User: The target is a bacterial VapC family toxin from a type II toxin-antitoxin system.

Target sequence: MSLEFVLDASVTVAWLFQDETASSTDALLDELNQDGRAVVAMHWALEVSNTLLMAERRRRSSAAESAHFLGILGALPIETDQETASNAGTTALALARSHDLTLYDSAYLELAMRRNLPLATLDKDLRAAARKTGVQCLPAKL

Starting minibinder: MSDEEPVRKEDGRVEAEIFRSKDRILVHLVVFLERDGETRRVILPAFDLSDGKTIEEIAEIKREKLKKYDFTEEELEEIVEAIKRILR

Predicted starting complex, target first:
């Protein structure tokens, strides 16, 4: 039985920037190395790429490192959902209002609800909103 | 900020890309698992080689991590030794 989950940018960038011994996200990468699959919102790629760009601009990383990491992500079983934009003004907006989330965060929650999947995120506000709506968070504990 | 080319190393089933900067030595490891004529990538989280652990300690951490994958004991030993050679 393989795990499928919604993946946000915070978990994704943790695979690059966190010390392996401190990371609670390793098990999710292990799942993707095996039979697991991830689903991401349409803006996920922009969020990850922007994080890489900002790290380069702050001279904390290089263009070569960014290119390598993006290549690694491209080799993982990550599917981009195609309905983020069409739900932005309806369900995602309502969730953002109800839970004091940014629209970008509520879109991940909307996706998890629509696909009936757990939500992988390190963002505490998003995790709290997910619990209130009955969406399982991954990792289970931070 | 240095714009150094990454150092690429490979040894058997292990590939590494090593990014050196002023403050850290970032290592990306990929280990290949061959099964039934297919090759699967096992992507490990990046780590900082300069964080004070010995190469032996790092290799043992990677051994424990890799035990959950479908490697034989012989394959694991080969991988661990390859990691040690790459990191020296």
């Amino acid at each position: 039985m393989s795990l499928e989950f919604v993946l946000d940018a915070s978990v994704t960038v943790a695979w690059l920037f966190q010390d392996e011994t401190a990371s609670s996200t390793d098990a999710l990468l292990d799942e993707l190395n095996q039979d697991g699959r991830a689903v991401v919102a349409m803006h996920w790629a922009l969020e990850v790429s922007n994080t890489l760009l900002m790290a380069e601009r702050r001279r904390r990383s290089s263009a070569a490192e960014s290119a390598h990491f993006l290549g690694i992500l491209g080799a993982l079983p990550i599917e981009t959902d195609q309905e983020t934009a069409s739900n932005a003004g309806t369900t995602a907006l309502a969730l953002a209002r109800s839970h004091d989330l940014t629209l970008y965060d509520s879109a991940y929650l909307e996706l998890a609800m629509r696909r009936n999947l757990p939500l992988a995120t390190l963002d505490k506000d998003l995790r709290a909103a997910a619990r209130k709506t009955g969406v399982q968070c991954l990792p289970a504990k931070l | 900020m240095s714009d150094e080319e990454p150092v690429r190393k490979e040894d058997g089933r292990v590939e590494a890309e090593i990014f050196r900067s002023k403050d850290r030595i970032l290592v990306h490891l990929v280990v290949f698992l061959e099964r039934d004529g297919e090759t699967r990538r096992v992507i490990l989280p990046a780590f900082d080689l300069s964080d004070g652990k010995t190469i032996e300690e790092i290799a043992e951490i990677k051994r424990e991590k890799l035990k959950k994958y479908d490697f034989t004991e012989e394959e694991l030993e080969e991988i661990v030794e390859a990691i040690k050679r790459i990191l020296r």

Expert: Every structure and every verdict on binding here comes from computation, not measurement.

User: The first trial is F47→L, in a binder loop where F47 rests against target E20. What happens?

Expert: It scores below the starting design, which remains the parent. The binder can no longer be placed reliably on the target, so the reason is uncertain, though leucine may be a poor substitute for the broad ring.

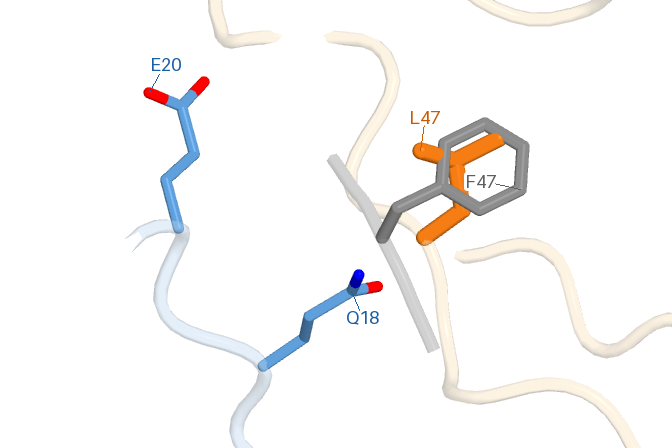
F47→L near target Q18 and E20, with the old side chain gray, the new one orange and target residues blue. These views use one predicted model apiece and draw its polar contacts as dashes; the text counts only contacts that most of the models share.

User: What about A46→P in the same loop? A46 makes a backbone hydrogen bond with the backbone of target W15.

Expert: This is predicted to boost binding greatly, and it becomes the parent. The hydrogen bond goes, but proline nestles against target W15 and L16. Its ring probably supplies nonpolar contact while stiffening the loop.

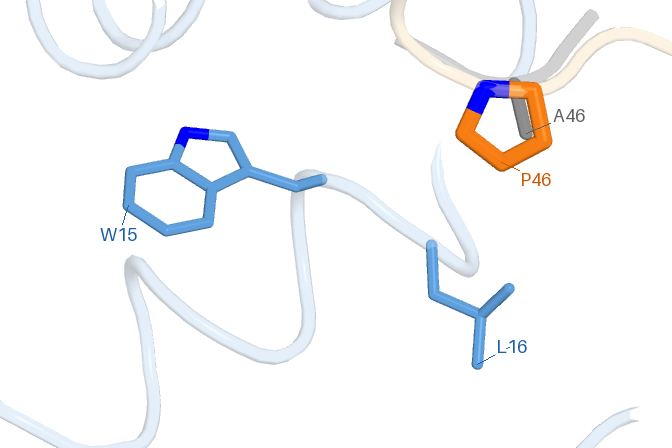
A46→P with target W15 and L16.

User: Next is H28→F, in the third strand, where histidine touches target H68 and I72.

Expert: The edit is predicted to be beneficial and is carried forward. Phenylalanine keeps both contacts and also reaches target L16 and F69. This largely hydrophobic patch likely suits a nonpolar ring better than a polar one.

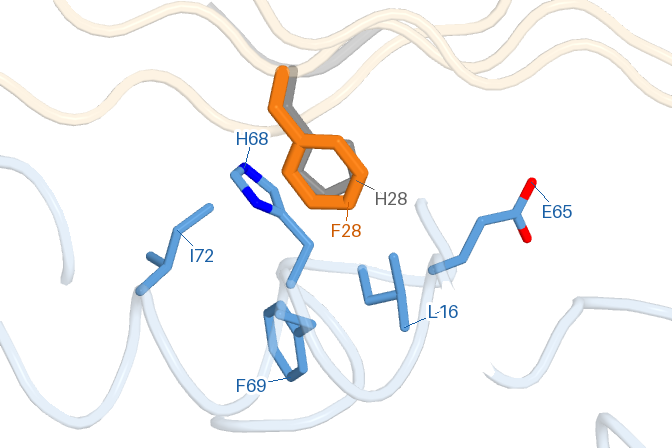
H28→F with target L16, H68, F69 and I72.

User: In that strand, R24 forms a salt bridge with target E65 and a hydrogen bond to the backbone of target R60. How does R24→L fare?

Expert: It scores below the parent and is dropped. Leucine only grazes R60. With no charge or side-chain hydrogen-bond donor, it cannot replace either interaction, which probably explains the decline.

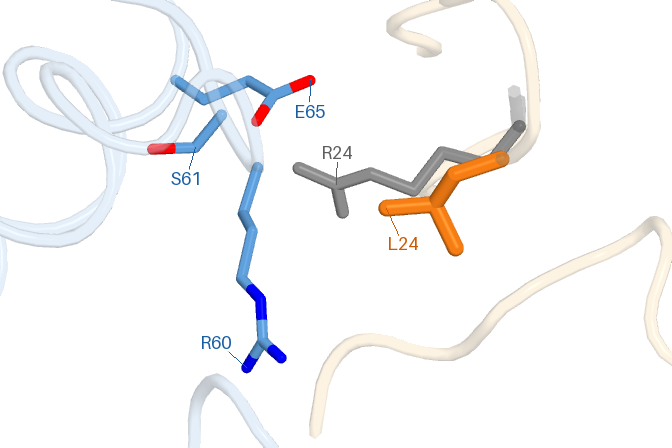
R24→L with target R60, S61 and E65.

User: And S50→A, at a loop position with no lasting target contact?

Expert: It is predicted to be neutral, so the parent stands. Alanine makes no steady contact either, and the hydroxyl seems dispensable.

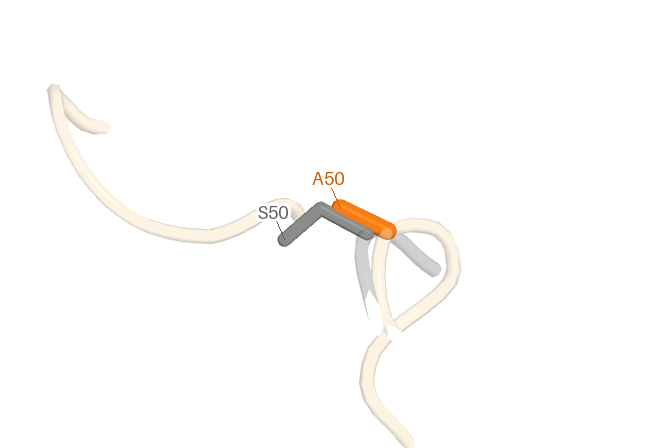
S50→A, with no target residue close enough to draw.

User: E77, in the second helix, also lacks a steady partner on the target. What does E77→D do?

Expert: It scores about level with the parent and is not kept. Aspartate preserves the charge and likewise stays clear of the interface.

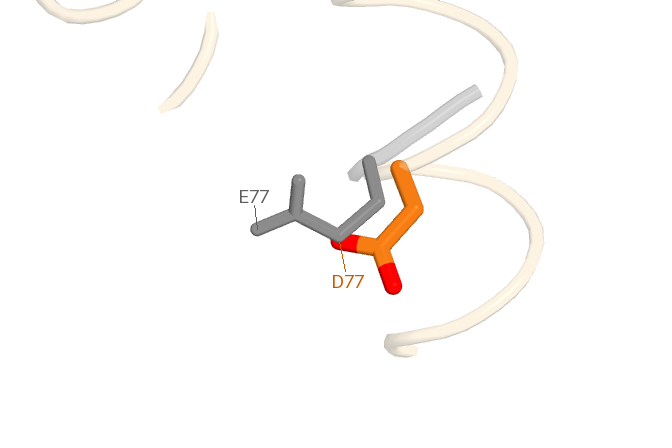
E77→D, with no target residue near enough to show.

User: R40, in the fourth strand, touches target Q34 and forms a salt bridge with D35. What about R40→K?

Expert: Predicted binding is essentially unchanged, as is the parent. Lysine just brushes target N33 and Q34 and lacks the salt bridge, suggesting that the bridge contributes little in this design.

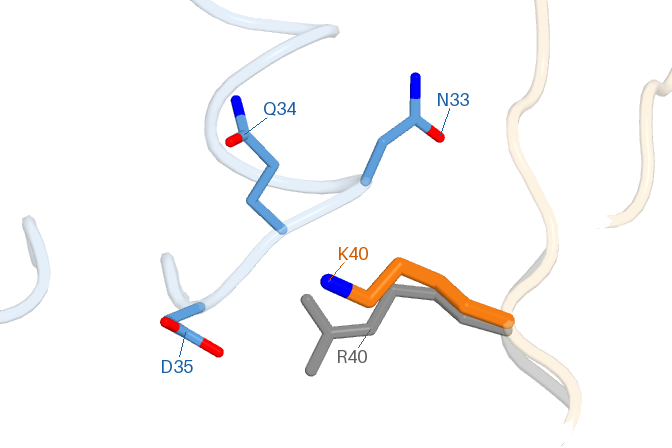
R40→K with target N33, Q34 and D35.

User: Now R24→K, at the arginine that bonds to target E65 and the R60 backbone?

Expert: This is predicted to be neutral, and arginine stays. Lysine retains both interactions. Set beside leucine, that suggests the position needs a positively charged hydrogen-bond donor, and either basic residue serves.

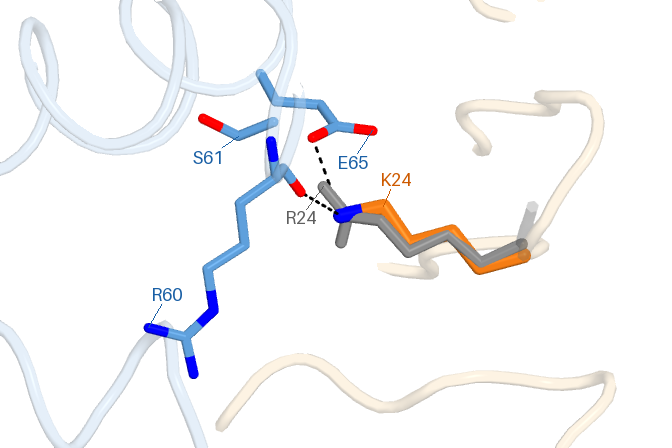
R24→K with target R60, S61 and E65.

User: The next trial is L26→N/F28→N, both in the third strand. L26 lies against target E65, and F28 against target L16, H68, F69 and I72.

Expert: The pair scores far below the parent and is discarded. No dependable binding arrangement emerges. Two small polar amides probably strip the strand of its hydrophobic face, though neither edit can be blamed individually.

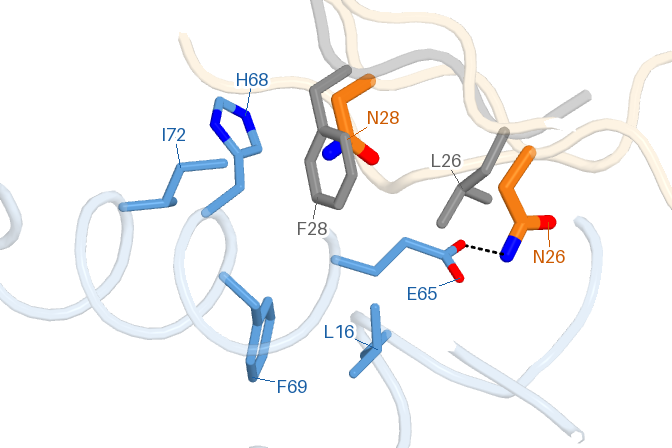
L26→N/F28→N with target L16, E65, H68, F69 and I72.

User: I43, in the fourth strand, touches target I72 and L76, and its backbone hydrogen-bonds to target N33. How does I43→V do?

Expert: It scores about the same as the parent, which keeps isoleucine. Valine preserves all these contacts, so a slightly smaller branched hydrophobic residue appears sufficient.

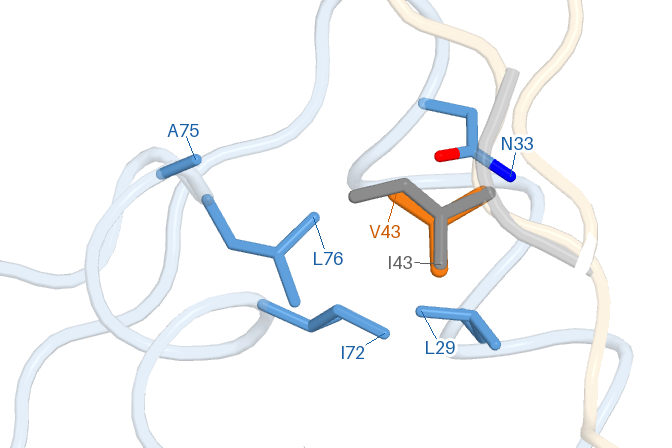
I43→V with target N33, I72 and L76.

User: What about F28→M, replacing the ring that meets target L16, H68, F69 and I72?

Expert: That is predicted to diminish binding, so phenylalanine stays. Methionine loses L16 and picks up target E65. Elsewhere, binder P6 touches target A64 and binder K62 pairs with target E20. A flexible chain probably fills the patch less well than a rigid nonpolar ring.

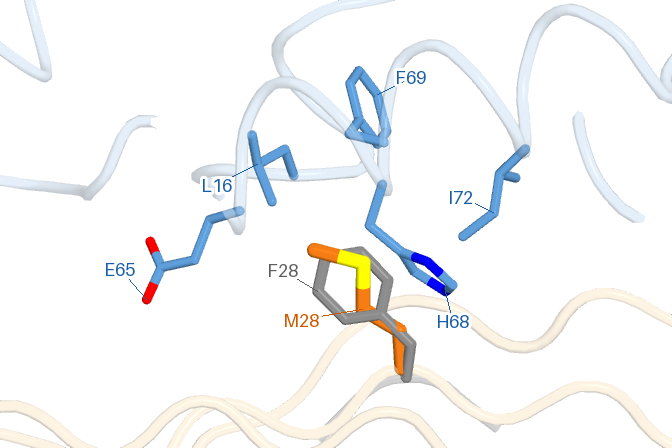
F28→M with target L16, E65, H68, F69 and I72.

User: Next comes P6→Q/R40→K. In the parent, P6 in the first strand has no steady target contact, while R40 meets target Q34 and pairs with D35.

Expert: This scores above the parent, and both edits are carried forward. Q6 lightly touches target A64, and K40 holds the D35 salt bridge. Binder E4 now hydrogen-bonds to target S62 and lies against E65, despite their like charges.

Since R40→K alone is neutral, P6→Q appears to matter, by itself or with the lysine. Removing proline may let the binder's N-terminal segment settle against the target.

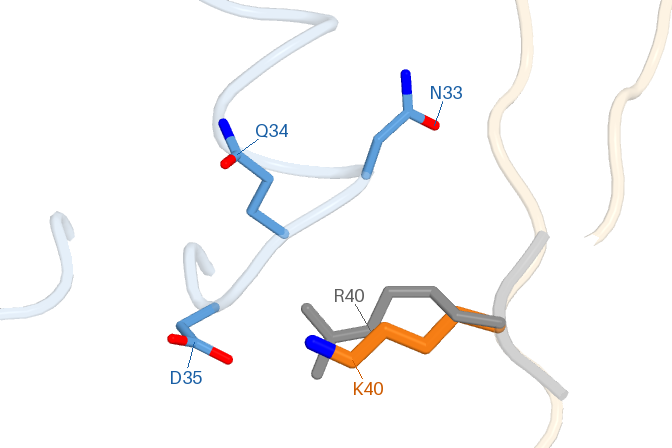
R40→K with target N33, Q34 and D35.

User: And I43→R, where isoleucine covers target I72 and L76 and its backbone bonds to N33?

Expert: It is predicted to be deleterious and is set aside. The backbone bond survives, but both hydrophobic contacts vanish, as do binder E4's contacts with target S62 and E65. Unlike valine, charged arginine seems ill suited to this nonpolar spot.

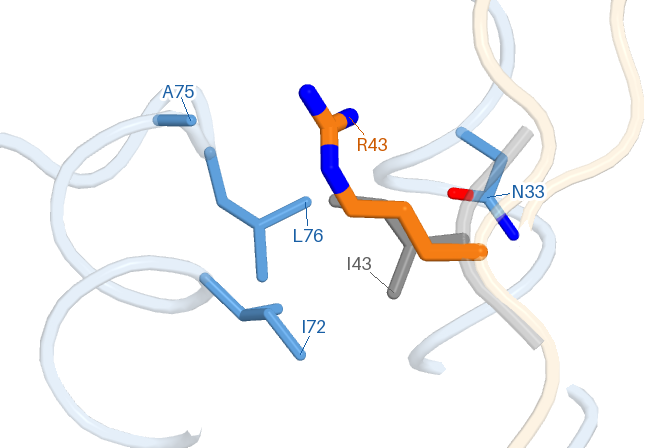
I43→R with target N33, I72, A75 and L76.

User: Then there is E4→M/P45→G, both in loops. E4 hydrogen-bonds to target S62 and sits against E65, while P45 touches target L29.

Expert: Predicted binding is greatly diminished, and the parent stands. M4 touches S62 and E65 without the hydrogen bond, and G45 hardly reaches L29. Binder K68 stops leaning on target D30, although binder K40 gains bonds to the target backbone at N33 and Q34, and binder F47 touches target E20. Glycine may loosen the loop, but this trial cannot separate the edits.

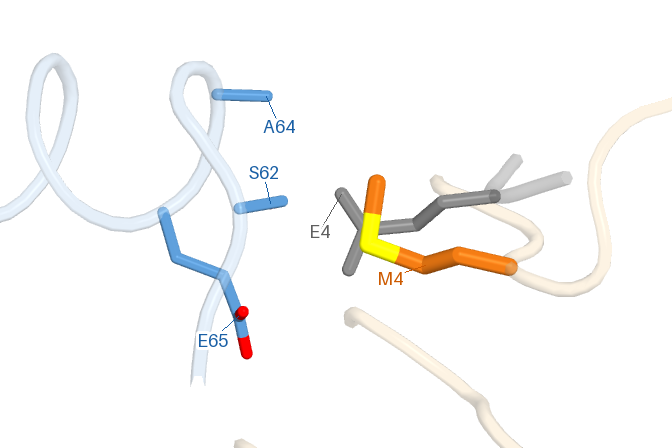
E4→M with target S62, A64 and E65.

User: What does E4→V do alone, at the glutamate beside target S62 and E65?

Expert: It is predicted to be neutral and is not adopted. Valine touches only S62, so the hydrogen bond seems expendable, perhaps because the repulsion from E65 disappears too. That casts suspicion on P45→G in the previous trial, though methionine need not behave like valine.

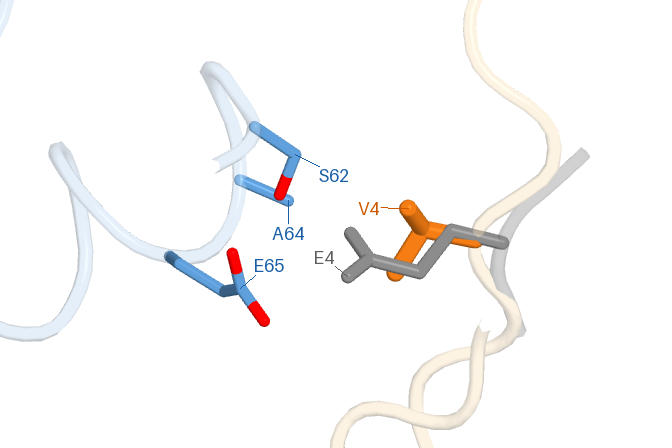
E4→V with target S62, A64 and E65.

User: F19, in the second strand, lies across target A64, E65 and H68. How does F19→W fare?

Expert: It scores far below the parent and is dropped. Tryptophan touches the same residues, while binder K65 loses its salt bridge to target D26. The local contacts do not explain so large a fall, though the bulkier ring may shift the binder.

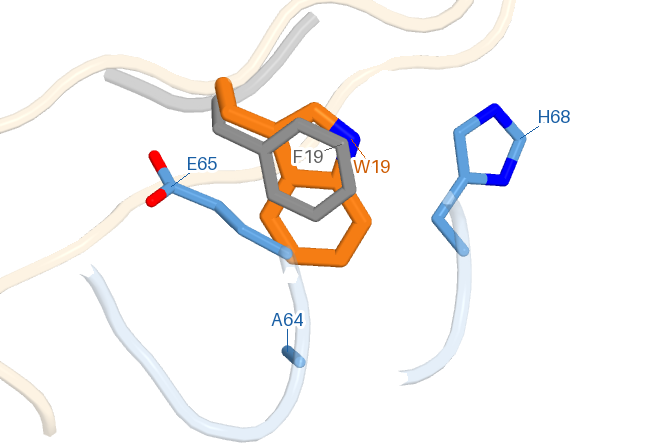
F19→W with target A64, E65 and H68.

User: What about F19→Y/P45→Y? F19 meets target A64, E65 and H68, and P45 meets target L29.

Expert: The pair is predicted to be deleterious, so neither edit is kept. Y19 retains the old contacts. Y45 touches target W15, E20, D26 and L29, and hydrogen-bonds to S23 and the backbones of A14 and Q18. Binder L26 reaches target L16, and binder K53 and D51 approach target D19, one attracted and one repelled.

However, binder P46 loses target L16, and binder K68 no longer rests on target D30. The added contacts may come at the cost of the loop's fit, but either tyrosine could be responsible.

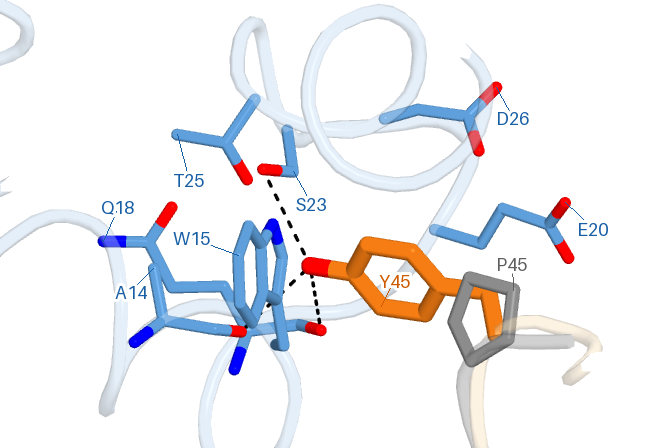
P45→Y with target A14, W15, Q18, E20, S23 and D26.

User: And V42→A, in the fourth strand, where valine only skims target N33?

Expert: It scores about level with the parent, which is retained. Alanine skims N33 too, so this side chain seems to add little. The salt bridge between binder K65 and target D26 is lost at no evident cost, making it an unlikely explanation for the F19→W result.

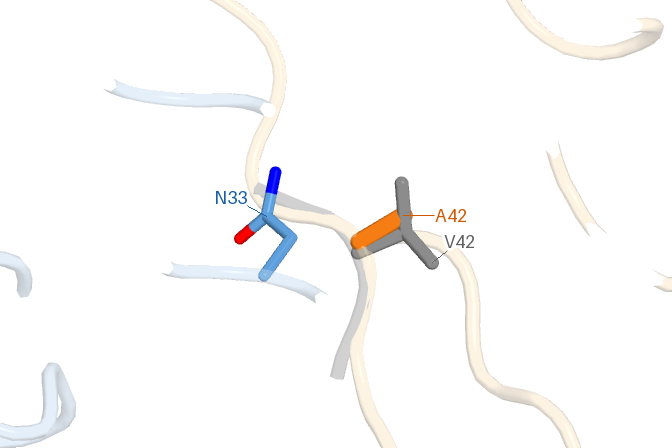
V42→A with target N33.

User: Which design is best overall?

Expert: The one carrying P6→Q/H28→F/R40→K/A46→P. It scores far above the start, and its interface is predicted with confidence.

Final sequence: MSDEEQVRKEDGRVEAEIFRSKDRILVFLVVFLERDGETKRVILPPFDLSDGKTIEEIAEIKREKLKKYDFTEEELEEIVEAIKRILR

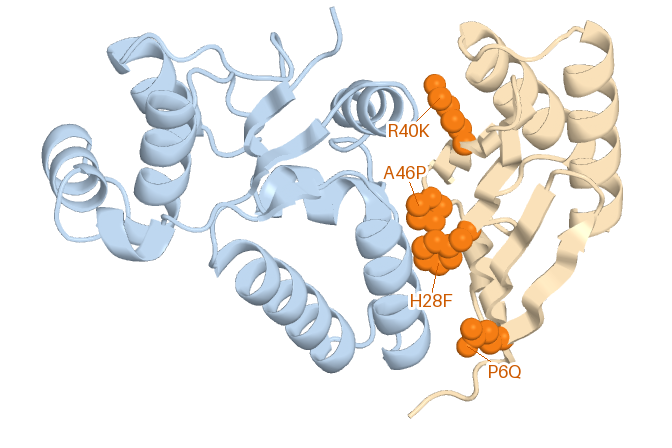
The final complex, with the target pale blue, the binder pale orange and side chains that differ from the start as orange spheres.

User: What does this target want from a binder?

Expert: The predictions favor well-fitted nonpolar contacts: proline at binder position 46 against target W15 and L16, phenylalanine at 28 against target L16, H68, F69 and I72, and isoleucine or valine at 43 against target I72 and L76. They also favor keeping binder F19 and F47 and, on evidence from paired edits only, L26 and P45.

Among polar positions, they favor arginine or lysine at binder 24 for target E65 and the R60 backbone, and glutamine at 6 together with lysine at 40. Binder K65, K68 and Y69 engage the target around D26, D30 and N33, but are never edited. Binder positions 4, 42, 50 and 77 tolerate the single edits tried.

The predictions argue against arginine at binder 43, tryptophan at 19, methionine at 28, leucine at 24 or 47, and asparagines together at 26 and 28. Fit appears to matter more than a longer list of contacts.